# Designing a minibinder for ThiS

The target is the sulfur carrier protein ThiS from Bacteroidota.

Target sequence: MQAFDNTDTGEHITVHVNDQIHRVQSGYSVSDLIRQLSLEARQGIALAVNSDVIPLSDWNRTLLNDRDHILIIHATQGG

Starting minibinder: SKNERRVLRMLARKYRKRIVAIMEEKGGFVPSSIMKVARQLSKEYGLSVMGLFFALKEAGEEEIERRKRGEPQ

The two are predicted to dock like this:
Amino acid sequence: MQAFDNTDTGEHITVHVNDQIHRVQSGYSVSDLIRQLSLEARQGIALAVNSDVIPLSDWNRTLLNDRDHILIIHATQGG
Amino acid sequence: SKNERRVLRMLARKYRKRIVAIMEEKGGFVPSSIMKVARQLSKEYGLSVMGLFFALKEAGEEEIERRKRGEPQ
């Protein structure tokens, strides 16, 4: 029985979150990323993917792509 | 923060022509009208209302200045 060759870089992608490298599953949405970072309970969070600021209502249908640059902002703290 | 300012500017610039249109409709800069847009965007995007207000004002002013200089569309 052949061992399954799991070089699954095609099943995971690399994104930058506030200039830090993260690996996430291919097919992840912005909502999935927020859950992975344990941020779903925080208020005052804004998010941009590359040059696009993503409205809160679109987080669950906005998919991440390999090498996306994501900025997460905690607006209530002013920085 | 640097990232907050970048994100505010990204979003506000998308609305620069809408801000200029409001200013033209009202006959000038009307803070309450721009604040209404800022509150709406704050609810939609999670950014601070005052941050948005100033970023929208800046974006509108930049668009007016581009038009005065004859900047191609």

Every structure described here, and every gain, loss or lack of change in binding, is a computational estimate rather than a measurement.

## The V53 patch, the binder's loop and helix 3

The first mutant combines L11F in the binder's helix 1 with Y45F in helix 2, and is predicted to weaken binding. F11 rests on target V53, as L11 does. Y45 lies across target V53, I54 and P55, but F45, which lacks the hydroxyl, loses I54. Binder V7 also comes away from V53. The bulkier ring at 11 may be nudging its neighbors out of place, though either mutation could be responsible. The starting design remains the parent, the best design so far and the base for the next mutant.

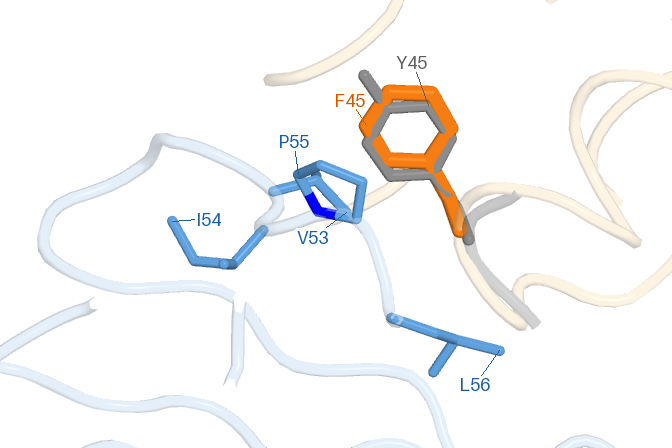
Y45F beside target V53, I54, P55 and L56, with the old side chain in gray, the new one in orange and target residues in blue. The close-ups each come from a single predicted structure, whose polar contacts are dashed; only those that persist from model to model count as bonds in the text.

With R6K and L47G, predicted affinity decreases. In helix 1, K6 settles against target L71, which R6 only grazes, and binder L8 picks up target I73. In the loop after helix 2, G47 gives up leucine's packing on target A46 and makes a backbone hydrogen bond to target G44. The new contacts may not make up for a missing side chain and a more flexible loop.

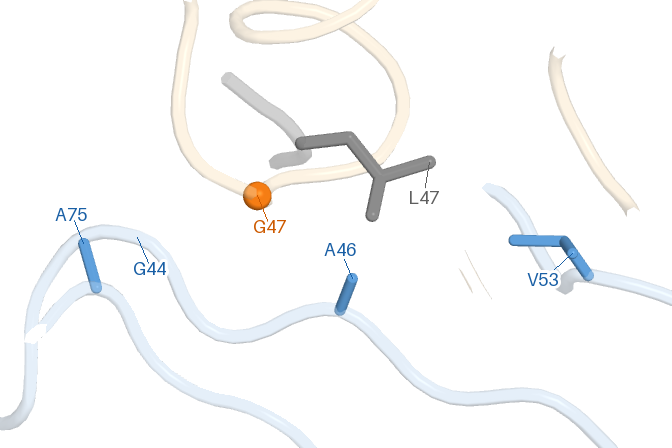
L47G with target G44, A46, V53 and A75.

M50V, in helix 3, is computed to be unfavorable. Neither side chain keeps a steady hold on the target, so the contacts don't explain the result. Valine suits helices less well than methionine, which could affect the binder's own fold.

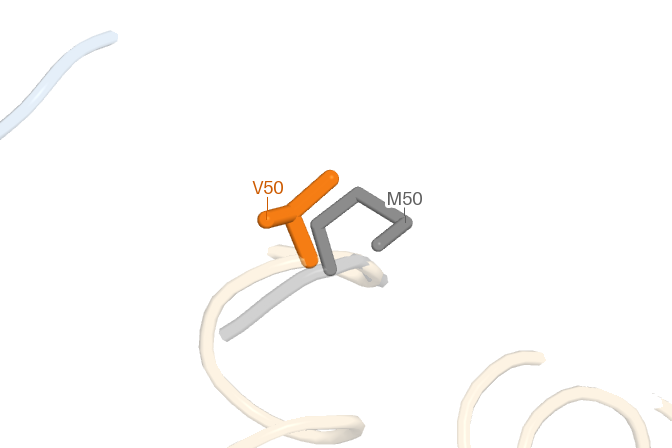
M50V, with no target residue close enough to be drawn.

## Charged side chains on helices 1 and 2

K14R is predicted to weaken binding. Both lysine and arginine form a salt bridge from helix 1 to target D52, so the charge pairing survives. Arginine's broad, flat tip may fit this spot less comfortably than lysine's compact amine, but the contacts show no difference.

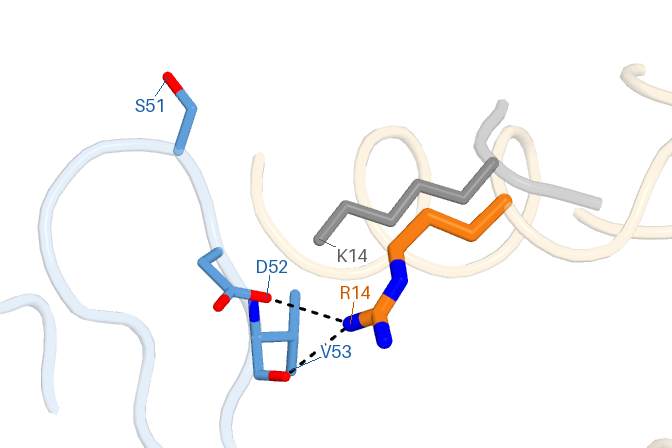
K14R with target S51, D52 and V53.

Pairing R6D with E44Q also lowers predicted affinity. The short, acidic D6 loses the light touch that R6 has on target L71, while binder M10 gains a contact with target V53. At the end of helix 2, Q44 keeps the hydrogen bond that E44 makes to target L56, which makes sense for a bond between backbones. Both mutations alter charge, and their effects can't be separated.

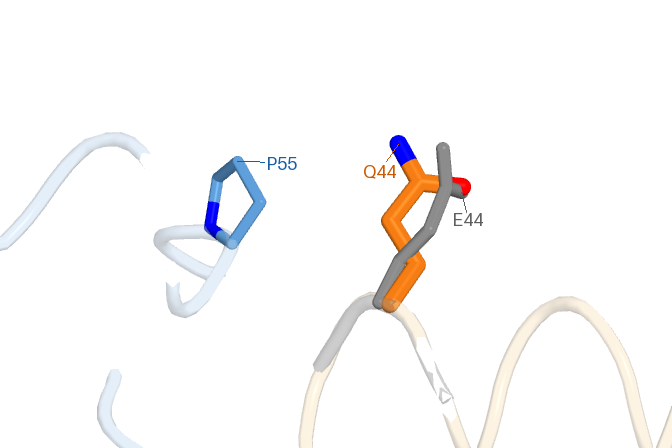
E44Q next to target P55.

For E4L with E44R, predicted affinity decreases sharply. In the parent, E4 in helix 1 leans on target I73 and E44 bonds to the backbone of target L56, but the mutant has no reliable placement on the target. Leucine looks like a reasonable partner for isoleucine, so the problem could be its shape, the charge reversal at 44, or both.

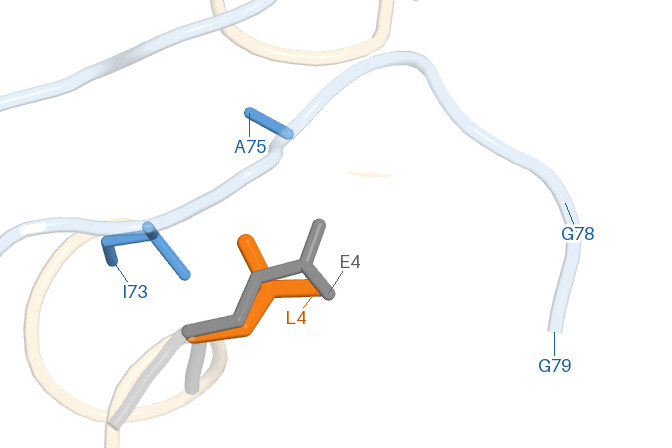
E4L with target I73, A75, G78 and G79.

## Helix 2 and the loop that follows

S33A together with L47T is predicted to strengthen binding. Position 33, in helix 2, makes no lasting target contact with either side chain, although alanine may steady the helix. In the loop, the smaller T47 just brushes target A46 and A75, where leucine packs on A46. Elsewhere, binder R6 now sits against target L71 and binder M10 reaches target V53. A smaller loop residue may let helix 1 seat better, but neither mutation can take the credit alone. Both are carried forward in the new parent.

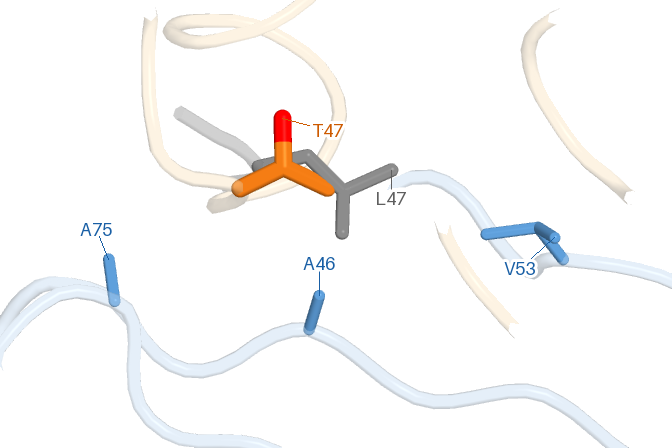
L47T with target A46, V53 and A75.

Adding Y45F and S48N to this parent is computed to be strongly unfavorable. Here F45 keeps tyrosine's contacts with target V53, I54 and P55. In the loop, S48 nestles against target A75, whereas the larger N48 only skims A75 and T76. That suggests little room at 48, though the missing hydroxyl at 45 may also matter.

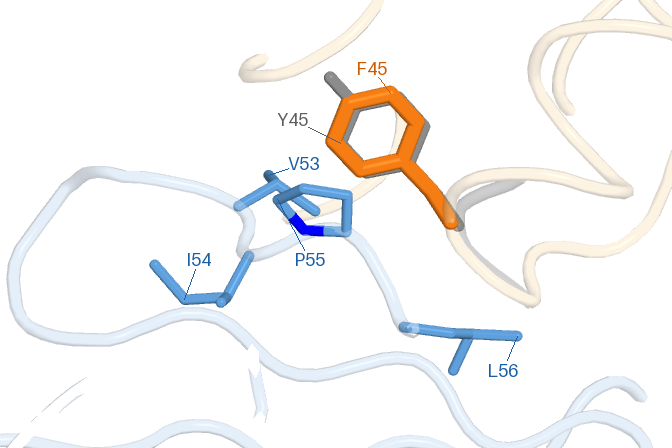
Y45F with target V53, I54, P55 and L56.

## The middle of helix 1, and helix 3

L11M is predicted to weaken binding greatly. L11 packs on target V53, and with methionine the complex can no longer be modelled with confidence. Both side chains are hydrophobic, so leucine's branched shape probably matters as well as its greasiness.

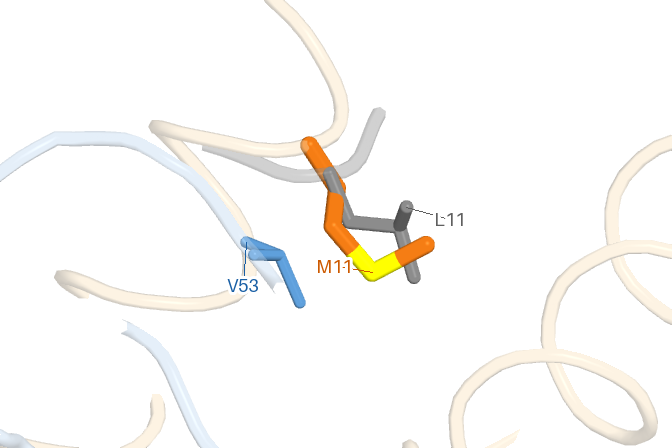
L11M beside target V53.

At the same position, L11E brings a steep decrease in predicted affinity, and again no trustworthy binding arrangement emerges. Glutamate would put a charge against the nonpolar target V53, close to the acidic target D52. With the phenylalanine and methionine mutants, this suggests a site that is selective for both chemistry and shape.

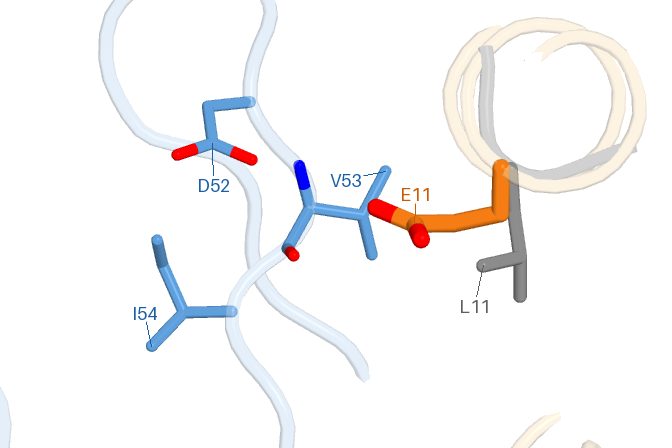
L11E laid onto the parent's pose, with target D52, V53 and I54.

A55S leaves predicted affinity essentially unchanged. This helix 3 position has no steady target contact as alanine or serine, and it seems to tolerate the added hydroxyl. The parent keeps A55.

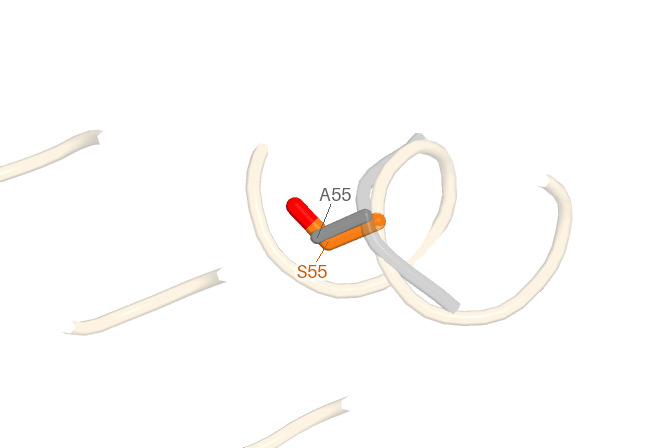
A55S, with no target residue near enough to be shown.

The combination of M10Q and Y45F is computed to be highly unfavorable. In the parent, M10 covers target S51 and V53 while Y45 spans target V53 to P55, but the mutant's position on the target is uncertain. Glutamine is about as long as methionine and far more polar, so it may be a poor cover for this surface. Y45F could share the blame.

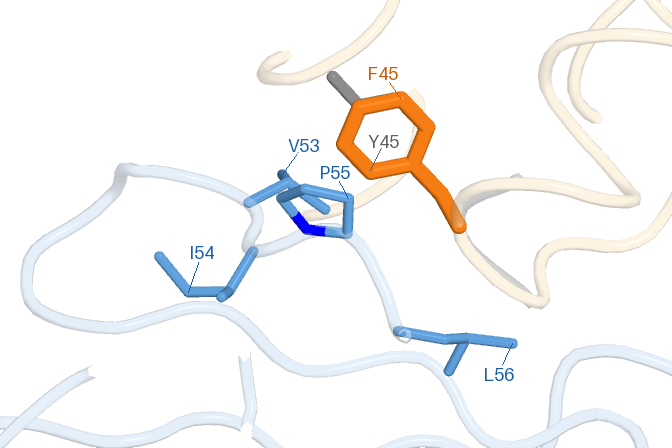
Y45F alongside target V53, I54, P55 and L56.

## The first helix and the L71–I73 strand

With E4V, predicted affinity increases. Valine packs on target I73, as glutamate does, and binder M10 lets go of target V53 while staying on S51. The likely benefit is a compact, nonpolar side chain in place of a charged one beside a hydrophobic strand residue. The earlier mutant with leucine here fared very differently, but it also carried E44R, so it doesn't show that only valine will do. E4V joins S33A and L47T in the new parent.

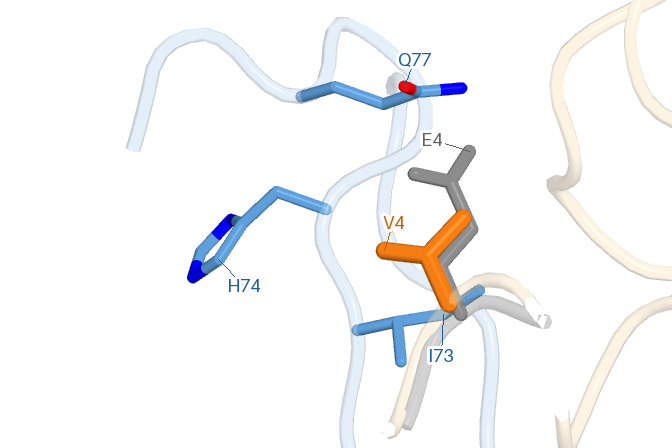
E4V with target I73, H74 and Q77.

R6K with V7Q is predicted to weaken binding severely. The parent's R6 rests on target L71, and its V7 sits among target V53, L71 and I73. The mutant has no dependable docked structure. Lysine reached L71 in an earlier mutant, so suspicion falls mainly on the polar glutamine in a hydrophobic cluster, although V7Q isn't tested alone.

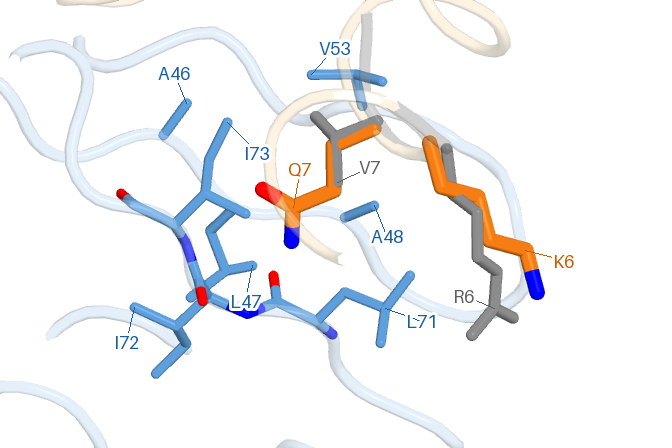
V7Q and R6K laid onto the parent's pose, with target residues including A46, A48, V53, L71 and I73.

N3S, near the start of helix 1, causes a large decrease in predicted affinity. N3 lightly touches target N18, L71 and I73, and the shorter serine no longer reaches N18. Binder R6 also loses its packing on target L71, while binder M10 regains target V53. Asparagine may help position this end of the helix, though these modest shifts don't fully explain so large an effect.

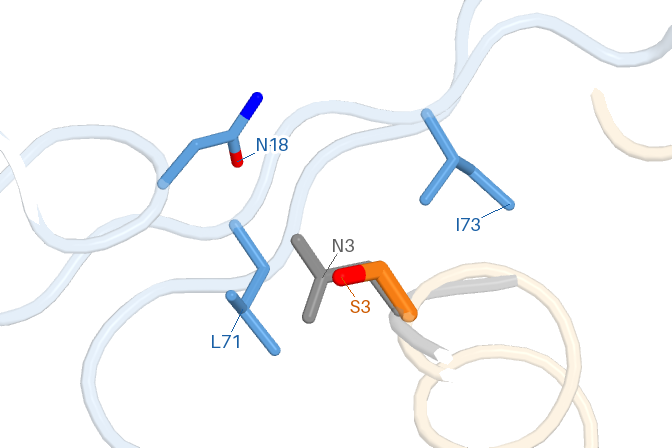
N3S with target N18, L71 and I73.

Further along helix 1, A21S is computed to be about neutral. Neither residue engages the target steadily, which fits a position away from the interface. The parent keeps A21.

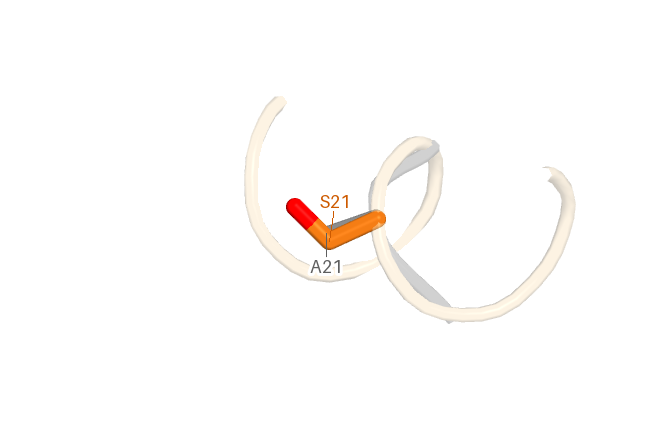
A21S, with no target residue within drawing range.

## The residues surrounding target V53

Y45F with T47L, which restores the original loop leucine, is predicted to weaken binding substantially. F45 still lies on target V53, I54 and P55, and L47 packs on target A46, where threonine makes only glancing contact with A46 and A75. Closer packing at 47 is therefore no guarantee of a better design. The loss could come from the leucine, the missing hydroxyl at 45, or both.

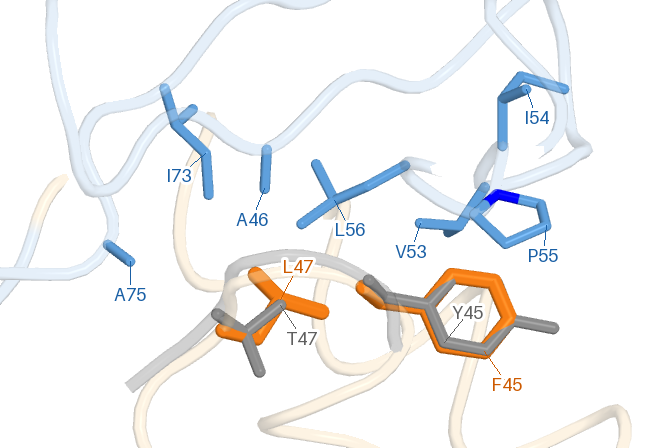
Y45F and T47L with target residues including A46, V53, I54, P55 and A75.

Predicted affinity falls steeply with M10Q and Y45W. The parent's M10 sits on target S51 and its Y45 on target V53 to P55, but the mutant can't be placed with any certainty. Tryptophan may be too bulky for the site. However, both mutants containing M10Q lose a reliable placement, so the glutamine could be the common cause.

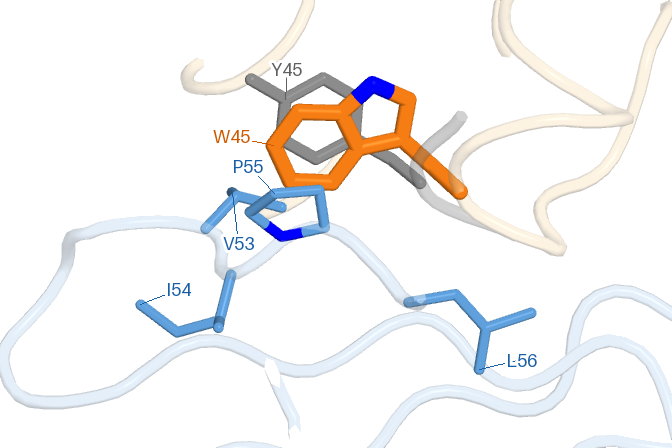
Y45W with target V53, I54, P55 and L56.

L11E with K14R is computed to be very unfavorable. The mutations alter both the packing on target V53 and the salt bridge partner of target D52, and no convincing complex results. Each was already unfavorable alone in an earlier parent, and a positive charge at 14 does not appear to rescue the glutamate at 11.

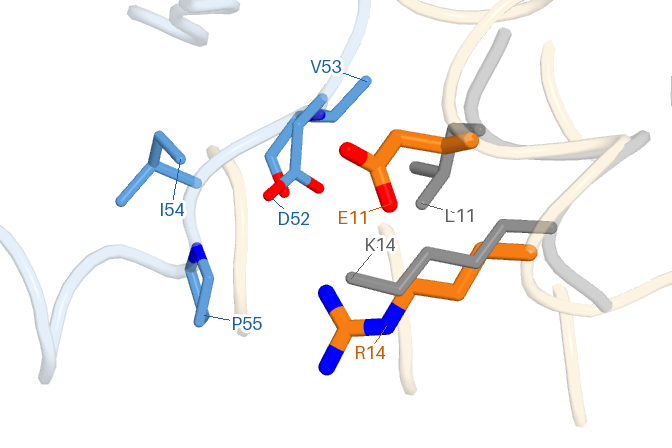
K14R and L11E laid onto the parent's pose, with target D52, V53, I54 and P55.

## What ThiS wants from a binder

The best design carries E4V, S33A and L47T. It is predicted to bind much more strongly than the starting design, and its interface is modelled with confidence.

Final sequence: SKNVRRVLRMLARKYRKRIVAIMEEKGGFVPSAIMKVARQLSKEYGTSVMGLFFALKEAGEEEIERRKRGEPQ

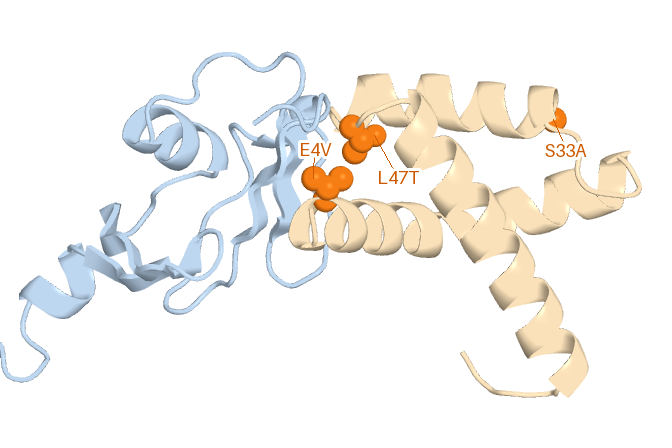
The final complex, with the target in pale blue, the binder in pale orange and the side chains that differ from the start as orange spheres.

The predictions favor a binder that covers target V53, L71 and I73 with compact hydrophobic side chains. Helix 1 supplies them: V4 on I73, V7 among all three, and L11 on V53. Leucine is the preferred residue at 11, where even methionine is strongly disfavored. Around this core, the favored design has M10 on target S51, R6 on target L71, N3 near the helix's start, and lysine rather than arginine at 14 to pair with target D52.

On helix 2, the predictions favor Y45 across target V53, I54 and P55, with the backbone of E44 bonded to target L56. Every mutant that replaces Y45 does worse, though each carries a second mutation. In the loop, they lean toward small side chains, with T47 (gained together with A33) and S48 against target A75.

The changes to avoid, by these estimates, are a charge at 11, shortening N3 to serine, and valine at 50, even though that position has no steady target contact. Paired mutations also argue against polar residues at 7 and 10, glycine at 47 and asparagine at 48. Positions 21 and 55 accept serine with little predicted effect.